Designing an antibody against elongation factor P

The starting design is an antibody Fv, a paired heavy-chain and light-chain variable domain, set against elongation factor P from Erythrobacteraceae. Every structure and outcome here is computed, and none has been tested by experiment.

Target: MTRSLSFAALLGAISSTAFAQGPIDTVLRGPYVCELPGDAAGRAGIPQPDRSFTIESSSRYTAPQGAGTYLRRGVRLDMTSGPRKGEAYLVVRPGFLRERQADGTPGRLRCVLQS

Starting design: VH: QVQLQQSDAELVKPGASVKISCKASGYVSSSSPFHWVKQKPEQGLEWIGYIGPLNGYTKYNEKFKGKATLTADKSSSTAYMQLNSLTSEDSAVYFCKMGSQIYWGQGTTLTVSS VL: DIVMTQSQKFMSTSLGNRVSVTCKASQNINKLLAWFQQKPGQSPKTLIYSASNRYSGVPDRFTGSGSGTDFTLTINNVQSEDLAEYFCQQLTSLPLTFGGGTKLEIK

In silico complex, binder last:
């Protein structure tokens, strides 16, 4: 009985560890300006103002389109409500985000905190 | 490079409805919104609204609420704008744009004539 | 709504001259302003983003300046192909409003 429960608990733990793939965390607060890559001549990126957003306290964001919530697990940032719901990012380093594509790889859009 | 291809010019009668399409090709973030702009001949540009193709969220300029309806099909990277209850004041060139201010469609001329 | 004003509807100049197109915002928009060029029968093309950054392929004779409420597009060494209408647009808040346009004529 305990051995069967231990086996089921291990399967349950495997499910739990799949959800614990990184700590729940926050994103540095402030305005993030999003850009596509610039020219090879070293020009600054090409701004995407309609993709920009501000990270707020209490796991909220604001954007020109309205407000919502986010969830960060490890390096993965997901917009969970509001006008940007479903958008996905990678936290490359504090204050530096890249769009996360459906296959989990980085997209070309980058969003940088403006202090 | 992103290209925005809009549907052909339309000639319609007052009171009708029209649906203009805008298809994006090239590198496009699946979450990039489409914006729509109206230009009357020899006049300024007016922002109509936007739609997020990922979640269908829309925001309209108050002036165009009830006139325009924005929809999108994320699987084909295509946005649509329906204009209802057409009058001669709706005769204009309509542009879609993406990347906010960077990529413009070629425009769709709408002529409302009795 | 933020009102964008281009006080000069028409400007006339000669080849090789310098011309300045102005745009005034009704409130502070920082540097979130773009300039577009529209030649007759064509869609607008982006010249300047973020008030002062030239878009890829734009000749360096086009420069943008300003922040806050007062912005200027300067065209140095005007060429015949610069015959166009020039618009500004603010990108800080919805609705994303445009200036009324300035038509540049070449004598």
């Amino acid at each position: 009985m305990t051995r069967s429960l231990s086996f089921a608990a291990l399967l349950g733990a495997i499910s739990s560890t799949a959800f614990a793939q990184g700590p729940i965390d926050t994103v540095l607060r402030g305005p993030y300006v999003c850009e596509l890559p610039g020219d090879a001549a070293g020009r600054a990126g090409i701004p995407q103002p309609d993709r920009s957003f501000t990270i707020e306290s209490s796991s909220r964001y604001t954007a020109p389109q309205g407000a919502g919530t986010y969830l960060r697990r490890g390096v993965r940032l997901d917009m969970t409500s509001g006008p940007r719901k479903g958008e996905a990012y990678l936290v490359v380093r504090p204050g530096f985000l890249r769009e996360r594509q459906a296959d989990g790889t980085p997209g070309r859009l980058r969003c940088v905190l403006q202090s | 490079q992103v290209q925005l291809q809009q549907s052909d010019a339309e000639l319609v009668k007052p009171g009708a409805s029209v649906k203009i399409s805008c298809k994006a090709s090239g590198y496009v973030s699946s979450s990039s919104p489409f914006h729509w702009v109206k230009q009357k001949p020899e006049q300024g540009l007016e922002w109509i609204g936007y739609i997020g193709p990922l979640n269908g969220y829309t925001k309209y300029n108050e002036k165009f609420k009830g006139k325009a309806t924005l929809t999108a099909d994320k699987s084909s990277s295509t946005a649509y704008m329906q204009l209802n209850s057409l009058t001669s004041e709706d005769s204009a060139v309509y542009f879609c744009k993406m990347g906010s201010q960077i990529y413009w469609g070629q425009g769709t001329t709408l002529t409302v004539s009795s | 709504d933020i009102v964008m004003t281009q006080s000069q509807k028409f400007m006339s100049t000669s080849l090789g001259n310098r011309v300045s197109v102005t745009c005034k915002a009704s409130q502070n928009i920082n540097k979130l302003l773009a300039w577009f060029q529209q030649k007759p029968g064509q869609s607008p093309k982006t010249l300047i983003y973020s008030a002062s950054n030239r878009y890829s392929g734009v000749p360096d004779r086009f420069t943008g300046s300003g922040s806050g409420t007062d912005f200027t597009l300067t065209i140095n060494n005007v060429q015949s192909e610069d015959l166009a209408e020039y618009f500004c647009q603010q990108l800080t808040s919805l609705p994303l409003t445009f200036g009324g346009g300035t038509k540049l004529e070449i004598k």

Numbering runs sequentially along each chain. Binder residues are labelled heavy-chain or light-chain, and unlabelled residues belong to the target.

Heavy-chain CDR-H1 meets D50, R51, E99 and R108, while CDR-H2 reaches Q65 and the stretch from P83 to G86. CDR-H3 and the light chain lie along I46, P47 and P49, and CDR-L3 also touches P64. Each variant is built on and compared with the template, the best design so far.

What does heavy-chain P33->L + L54->I do, where the proline rests against D50 and the leucine against G86? Prediction: the modelled interaction gets weaker. No reliable pose emerges, and either swap could be responsible.

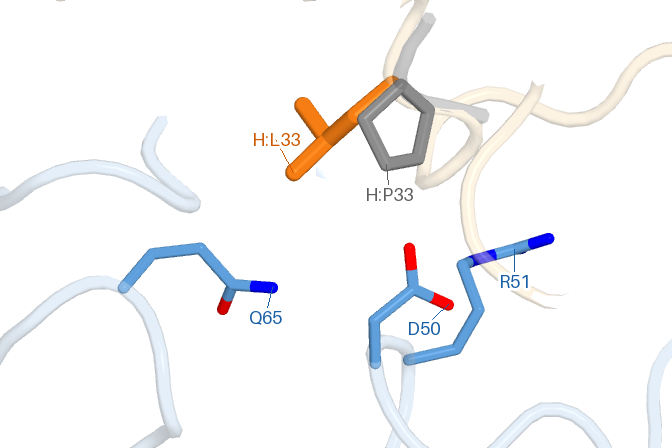
Heavy-chain P33->L near D50, R51 and Q65, with the old side chain gray, the new one orange and target residues blue. Dashes in these pictures mark polar contacts in a single prediction; the text follows the consensus of the predictions, so the two can differ.

Heavy-chain Y27 lies against R108 and hydrogen-bonds to its backbone. How does heavy-chain Y27->K + P33->H fare, again changing the proline beside D50? Prediction: it underperforms in silico, with no dependable pose. Lysine might be repelled by R108, though the two swaps cannot be separated.

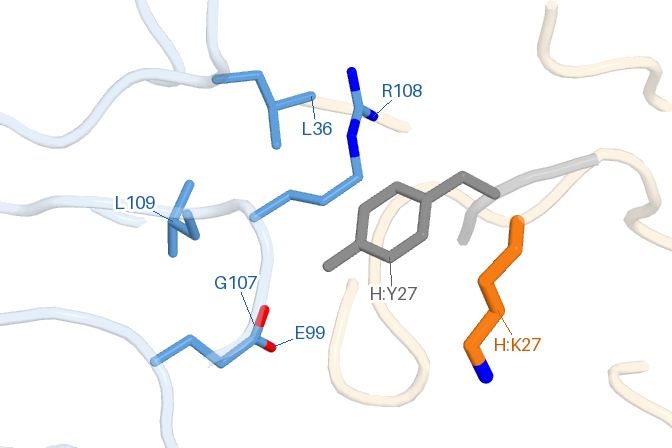
Heavy-chain Y27->K near E99, R108 and L109.

Light-chain S50 grazes P47, and light-chain L91 sits against P49. What follows from light-chain S50->Y + L91->W? Prediction: the modelled interaction is about unchanged. Each new ring meets the corresponding proline without a net benefit, so the template stays.

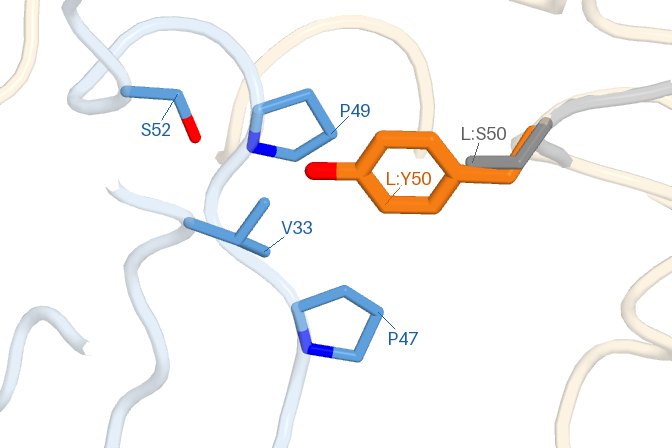
Light-chain S50->Y near P47 and P49, with the old binder laid onto the new pose.

What about light-chain L32->Y, at a CDR-L1 position with no consistent target contact? Prediction: this variant underperforms in silico. Its placement is uncertain, and the contacts do not explain why.

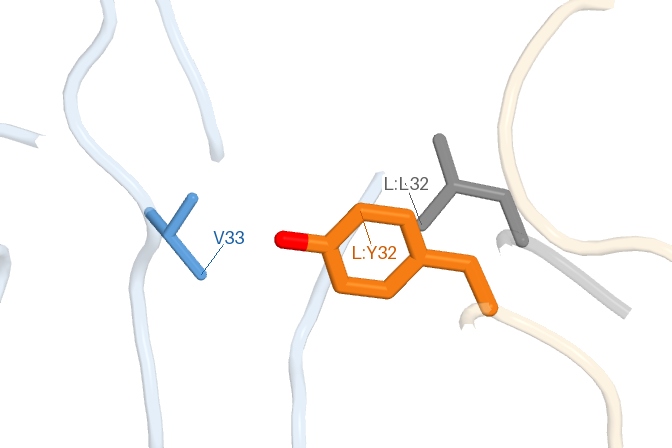
Light-chain L32->Y near V33.

The framework residue light-chain Y49 covers I46 and P47. What happens with light-chain Y49->S? Prediction: the modelled interaction weakens. No trustworthy pose is found, plausibly because serine is too small to cover this nonpolar patch.

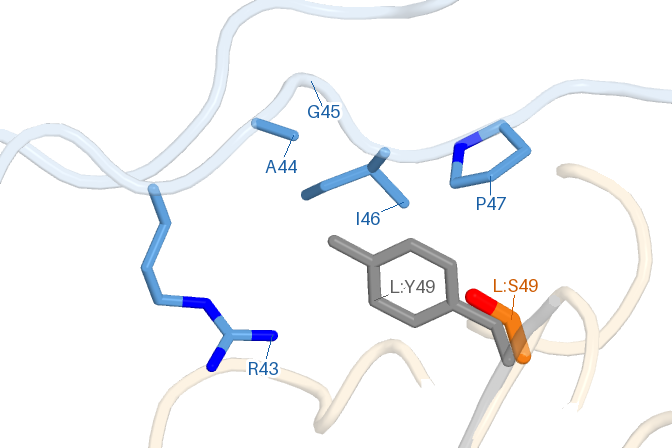
Light-chain Y49->S near I46 and P47, with the variant laid onto the earlier design's pose.

In CDR-L3, light-chain L94 touches P64. How does light-chain L94->Y compare? Prediction: it outperforms in silico and becomes the template. Tyrosine keeps the P64 contact, extends to Q65 and hydrogen-bonds to it. A ring with a polar tip seems to suit this mixed surface, even though heavy-chain S31 loses its hydrogen bond to R51.

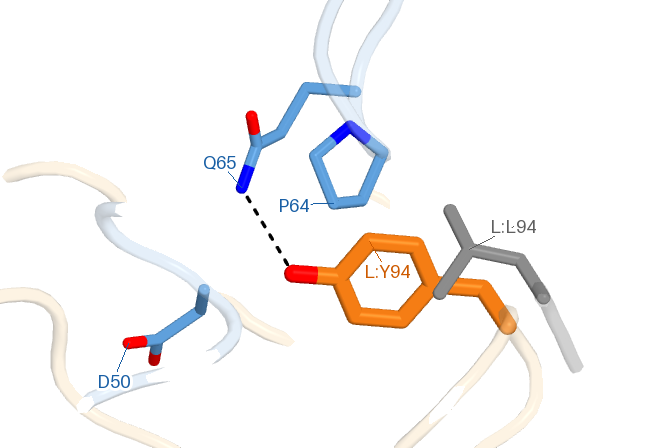
Light-chain L94->Y near D50, P64 and Q65.

Heavy-chain K59 also touches Q65. What comes of heavy-chain K59->Y + light-chain Y94->T, replacing the tyrosine at P64 and Q65? Prediction: the modelled interaction gets much weaker, leaving no reliable pose. Threonine probably lacks tyrosine's reach, but the heavy-chain swap may contribute.

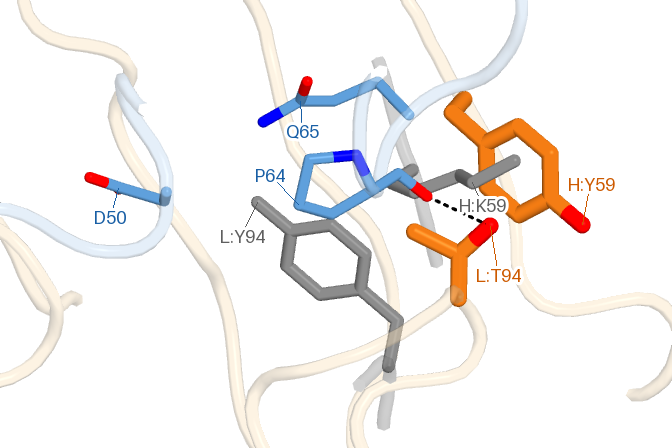
Light-chain Y94->T and heavy-chain K59->Y near D50, P64 and Q65.

Heavy-chain Q101 in CDR-H3 only brushes P47 and P49, and light-chain L91 now just skims P49. What does heavy-chain Q101->W + light-chain L91->V do? Prediction: the modelled interaction gets much stronger, and both swaps enter the template. Tryptophan lies against both prolines and hydrogen-bonds to the P47 backbone, valine settles against P49, and the heavy-chain G99 backbone gains a hydrogen bond to Q48. Aromatic rings pair well with proline, and the smaller valine may make room, but the credit belongs to the pair.

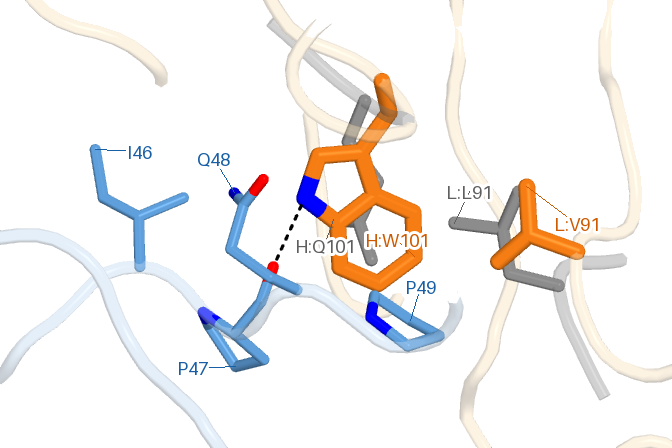
Heavy-chain Q101->W and light-chain L91->V near I46, P47, Q48 and P49.

Light-chain R54 makes a backbone hydrogen bond to R43, with their like charges close together. How does heavy-chain Y27->F + light-chain R54->Y fare, also changing the tyrosine bonded to R108? Prediction: it underperforms by a wide margin in silico. Phenylalanine still touches R108 but loses the hydrogen bond, and light-chain Y54 finds no lasting contact. Heavy-chain G99 also releases Q48, and light-chain Y55 leaves I46. These losses apparently outweigh any relief from charge repulsion.

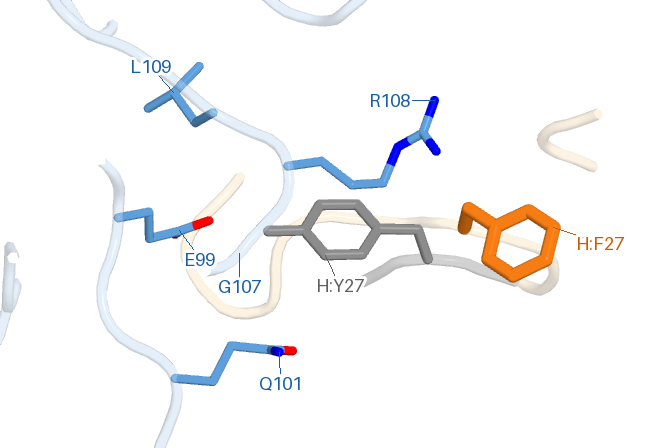
Heavy-chain Y27->F near E99, R108 and L109.

Heavy-chain H35 hydrogen-bonds to D50, and heavy-chain I102 leans on I46. What results from heavy-chain H35->K + I102->E? Prediction: it performs about level in silico, and neither swap is kept. Lysine forms a salt bridge with D50 and glutamate hydrogen-bonds to Q48. Those gains may be offset by lost nonpolar contact, at I46 and between heavy-chain W101 and P47.

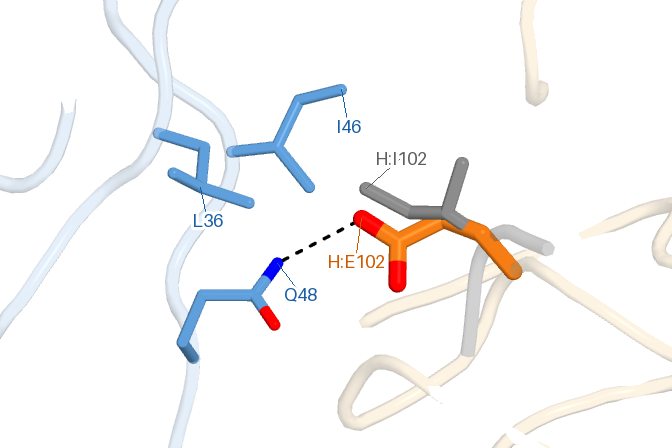
Heavy-chain I102->E near L36, I46 and Q48.

What of heavy-chain Y27->H + light-chain S50->W, replacing the tyrosine against R108 and the serine grazing P47? Prediction: the modelled interaction is far weaker. Without a dependable pose, the contacts cannot show which swap matters.

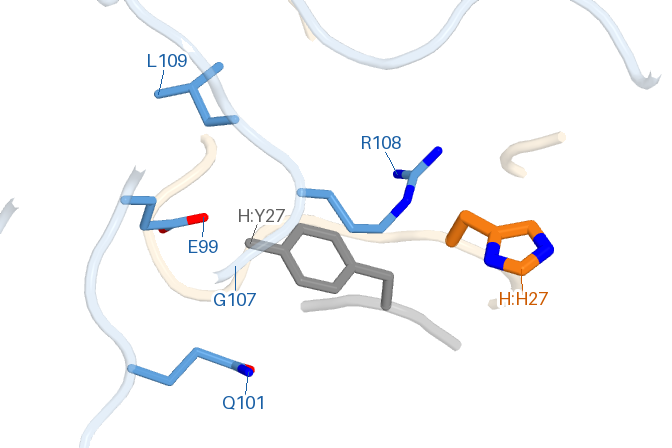
Heavy-chain Y27->H near E99, R108 and L109.

Heavy-chain S32 hydrogen-bonds to R51, while heavy-chain I102 still touches I46. How does heavy-chain S32->D + I102->L compare? Prediction: the pair outperforms in silico and is carried forward. Aspartate forms a salt bridge with R51, leucine keeps the I46 contact, and heavy-chain H35 now nestles against D50. Charge pairing is a likely reason, although this variant does not isolate it.

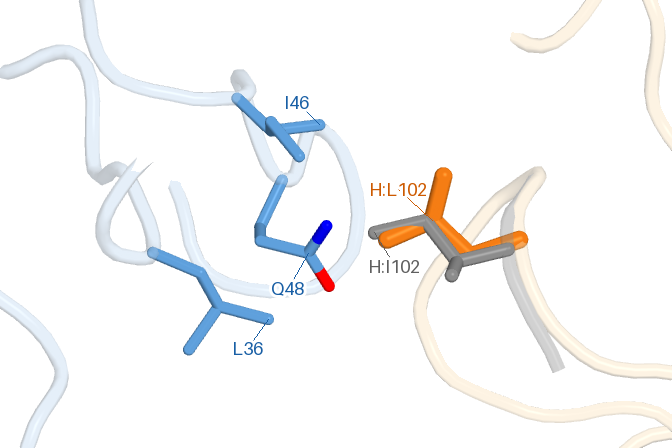
Heavy-chain I102->L near L36, I46 and Q48.

What happens when heavy-chain D32->Y replaces the salt-bridge partner of R51? Prediction: the modelled interaction weakens sharply. Tyrosine touches L36, Q48 and R51 and hydrogen-bonds to Q48, but the salt bridge is gone. Heavy-chain P33 and H35 lose their packing with D50, and heavy-chain G99 its bond to Q48. The ring seems to give up a useful charge while unsettling its neighbours.

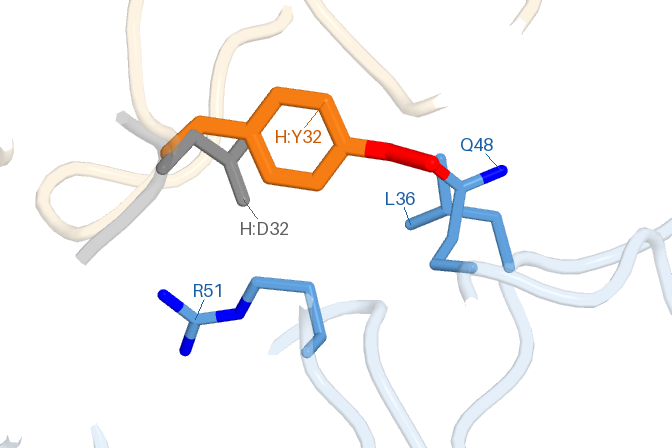
Heavy-chain D32->Y near L36, Q48 and R51.

How does light-chain Y49->T fare, where the ring covers I46 and P47? Prediction: in silico, it underperforms badly. Threonine hardly reaches I46, and the heavy-chain G99 bond to Q48 disappears. As with serine, a short side chain appears unable to span the patch.

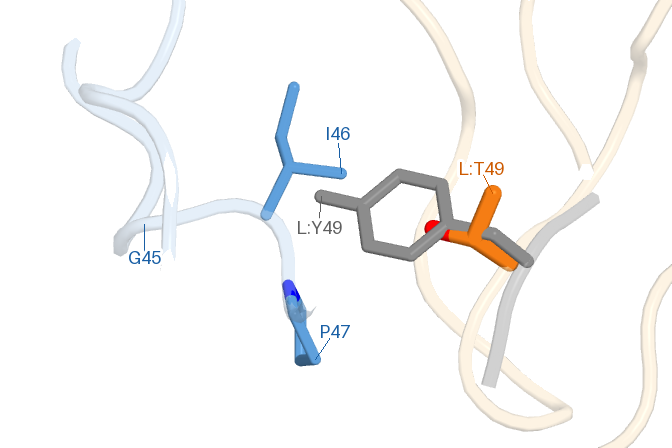
Light-chain Y49->T near G45, I46 and P47.

Heavy-chain W101 holds P47 and P49, while light-chain Y94 touches P64 and now hydrogen-bonds to D50 as well as Q65. What does heavy-chain W101->M + light-chain Y94->K do? Prediction: a much weaker modelled interaction results, with no reliable pose. Flexible side chains may be poor substitutes for these rings, though both change at once.

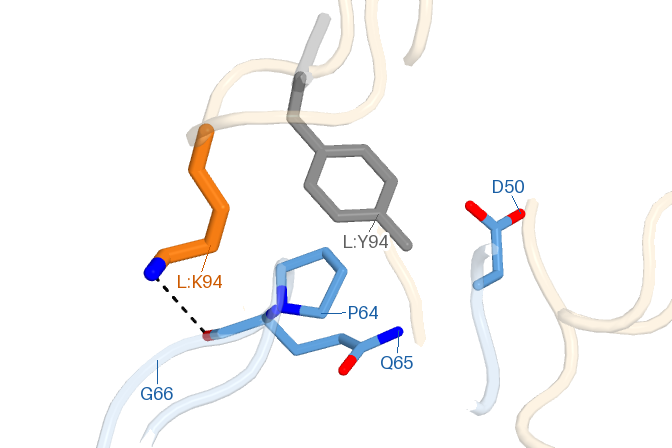
Light-chain Y94->K near D50, P64 and Q65.

Heavy-chain N55 hydrogen-bonds to the backbone of P83 and K85, and heavy-chain D32 pairs with R51. What follows from heavy-chain D32->S + N55->D? Prediction: it greatly underperforms in silico, and its placement is uncertain. Serine cannot form the salt bridge, and aspartate cannot donate hydrogen bonds as asparagine does. Either could matter.

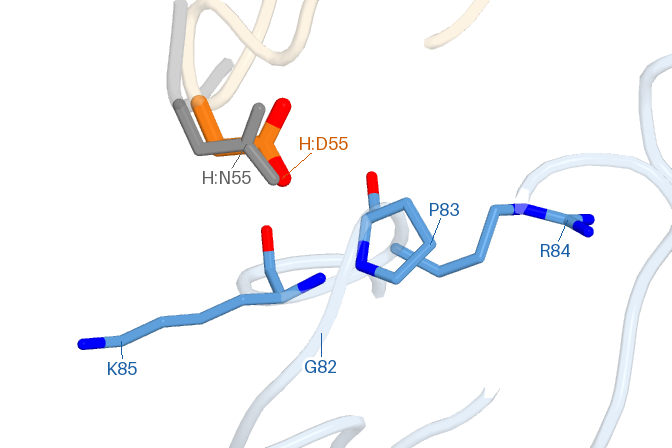
Heavy-chain N55->D near P83, R84 and K85, with the variant laid onto the earlier design's pose.

And heavy-chain D32->N + light-chain V91->L, changing the partners of R51 and P49? Prediction: the modelled interaction gets far weaker. Asparagine offers R51 only a hydrogen bond, and leucine has no stable target contact. CDR-H3 loses contacts with Q48 and its bond to the P47 backbone. Lost charge, crowding by leucine or both may be at work.

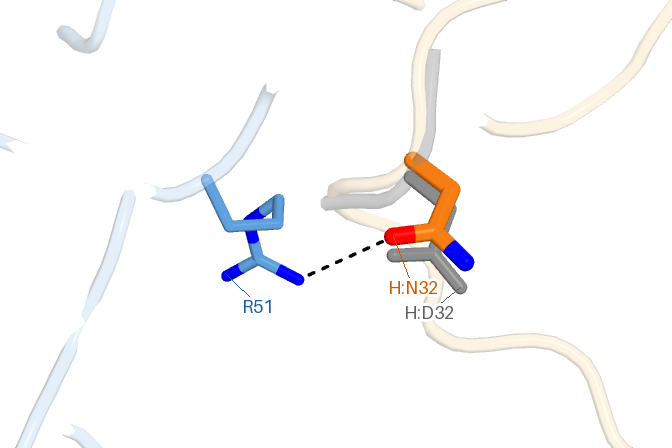
Heavy-chain D32->N near R51.

The best design overall carries heavy-chain S32->D + Q101->W + I102->L and light-chain L91->V + L94->Y. It far outperforms the start in silico, and its predicted interface is confident.

Final design: VH: QVQLQQSDAELVKPGASVKISCKASGYVSSSDPFHWVKQKPEQGLEWIGYIGPLNGYTKYNEKFKGKATLTADKSSSTAYMQLNSLTSEDSAVYFCKMGSWLYWGQGTTLTVSS VL: DIVMTQSQKFMSTSLGNRVSVTCKASQNINKLLAWFQQKPGQSPKTLIYSASNRYSGVPDRFTGSGSGTDFTLTINNVQSEDLAEYFCQQVTSYPLTFGGGTKLEIK

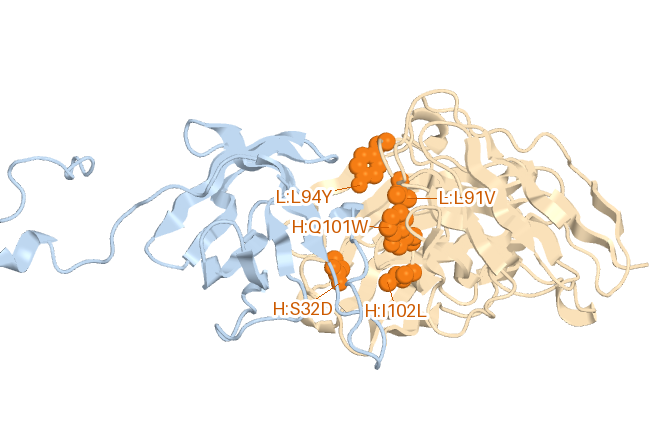
The whole final complex, with the target pale blue, the binder pale orange and side chains that differ from the start as orange spheres.

For this target, the predictions favor aromatic cover over I46, P47 and P49, from light-chain Y49 and heavy-chain W101, flanked by nonpolar heavy-chain L102 and compact light-chain V91. They also favor tyrosine at light-chain 94, reaching P64, Q65 and D50, and a small acidic side chain at heavy-chain 32 facing R51. Single swaps support light-chain Y49 and Y94 and heavy-chain D32, while the other preferences rest on paired changes.

Around this core, the best model keeps heavy-chain P33 and H35 at D50, heavy-chain N55 bonded to the P83 and K85 backbone, and heavy-chain Y27 against R108. The predictions argue against shrinking light-chain Y49 or placing tyrosine at position 32 of either chain. Added contacts bring no predicted gain in the variants where they come at the cost of the R51 salt bridge or the packing around I46 and P47.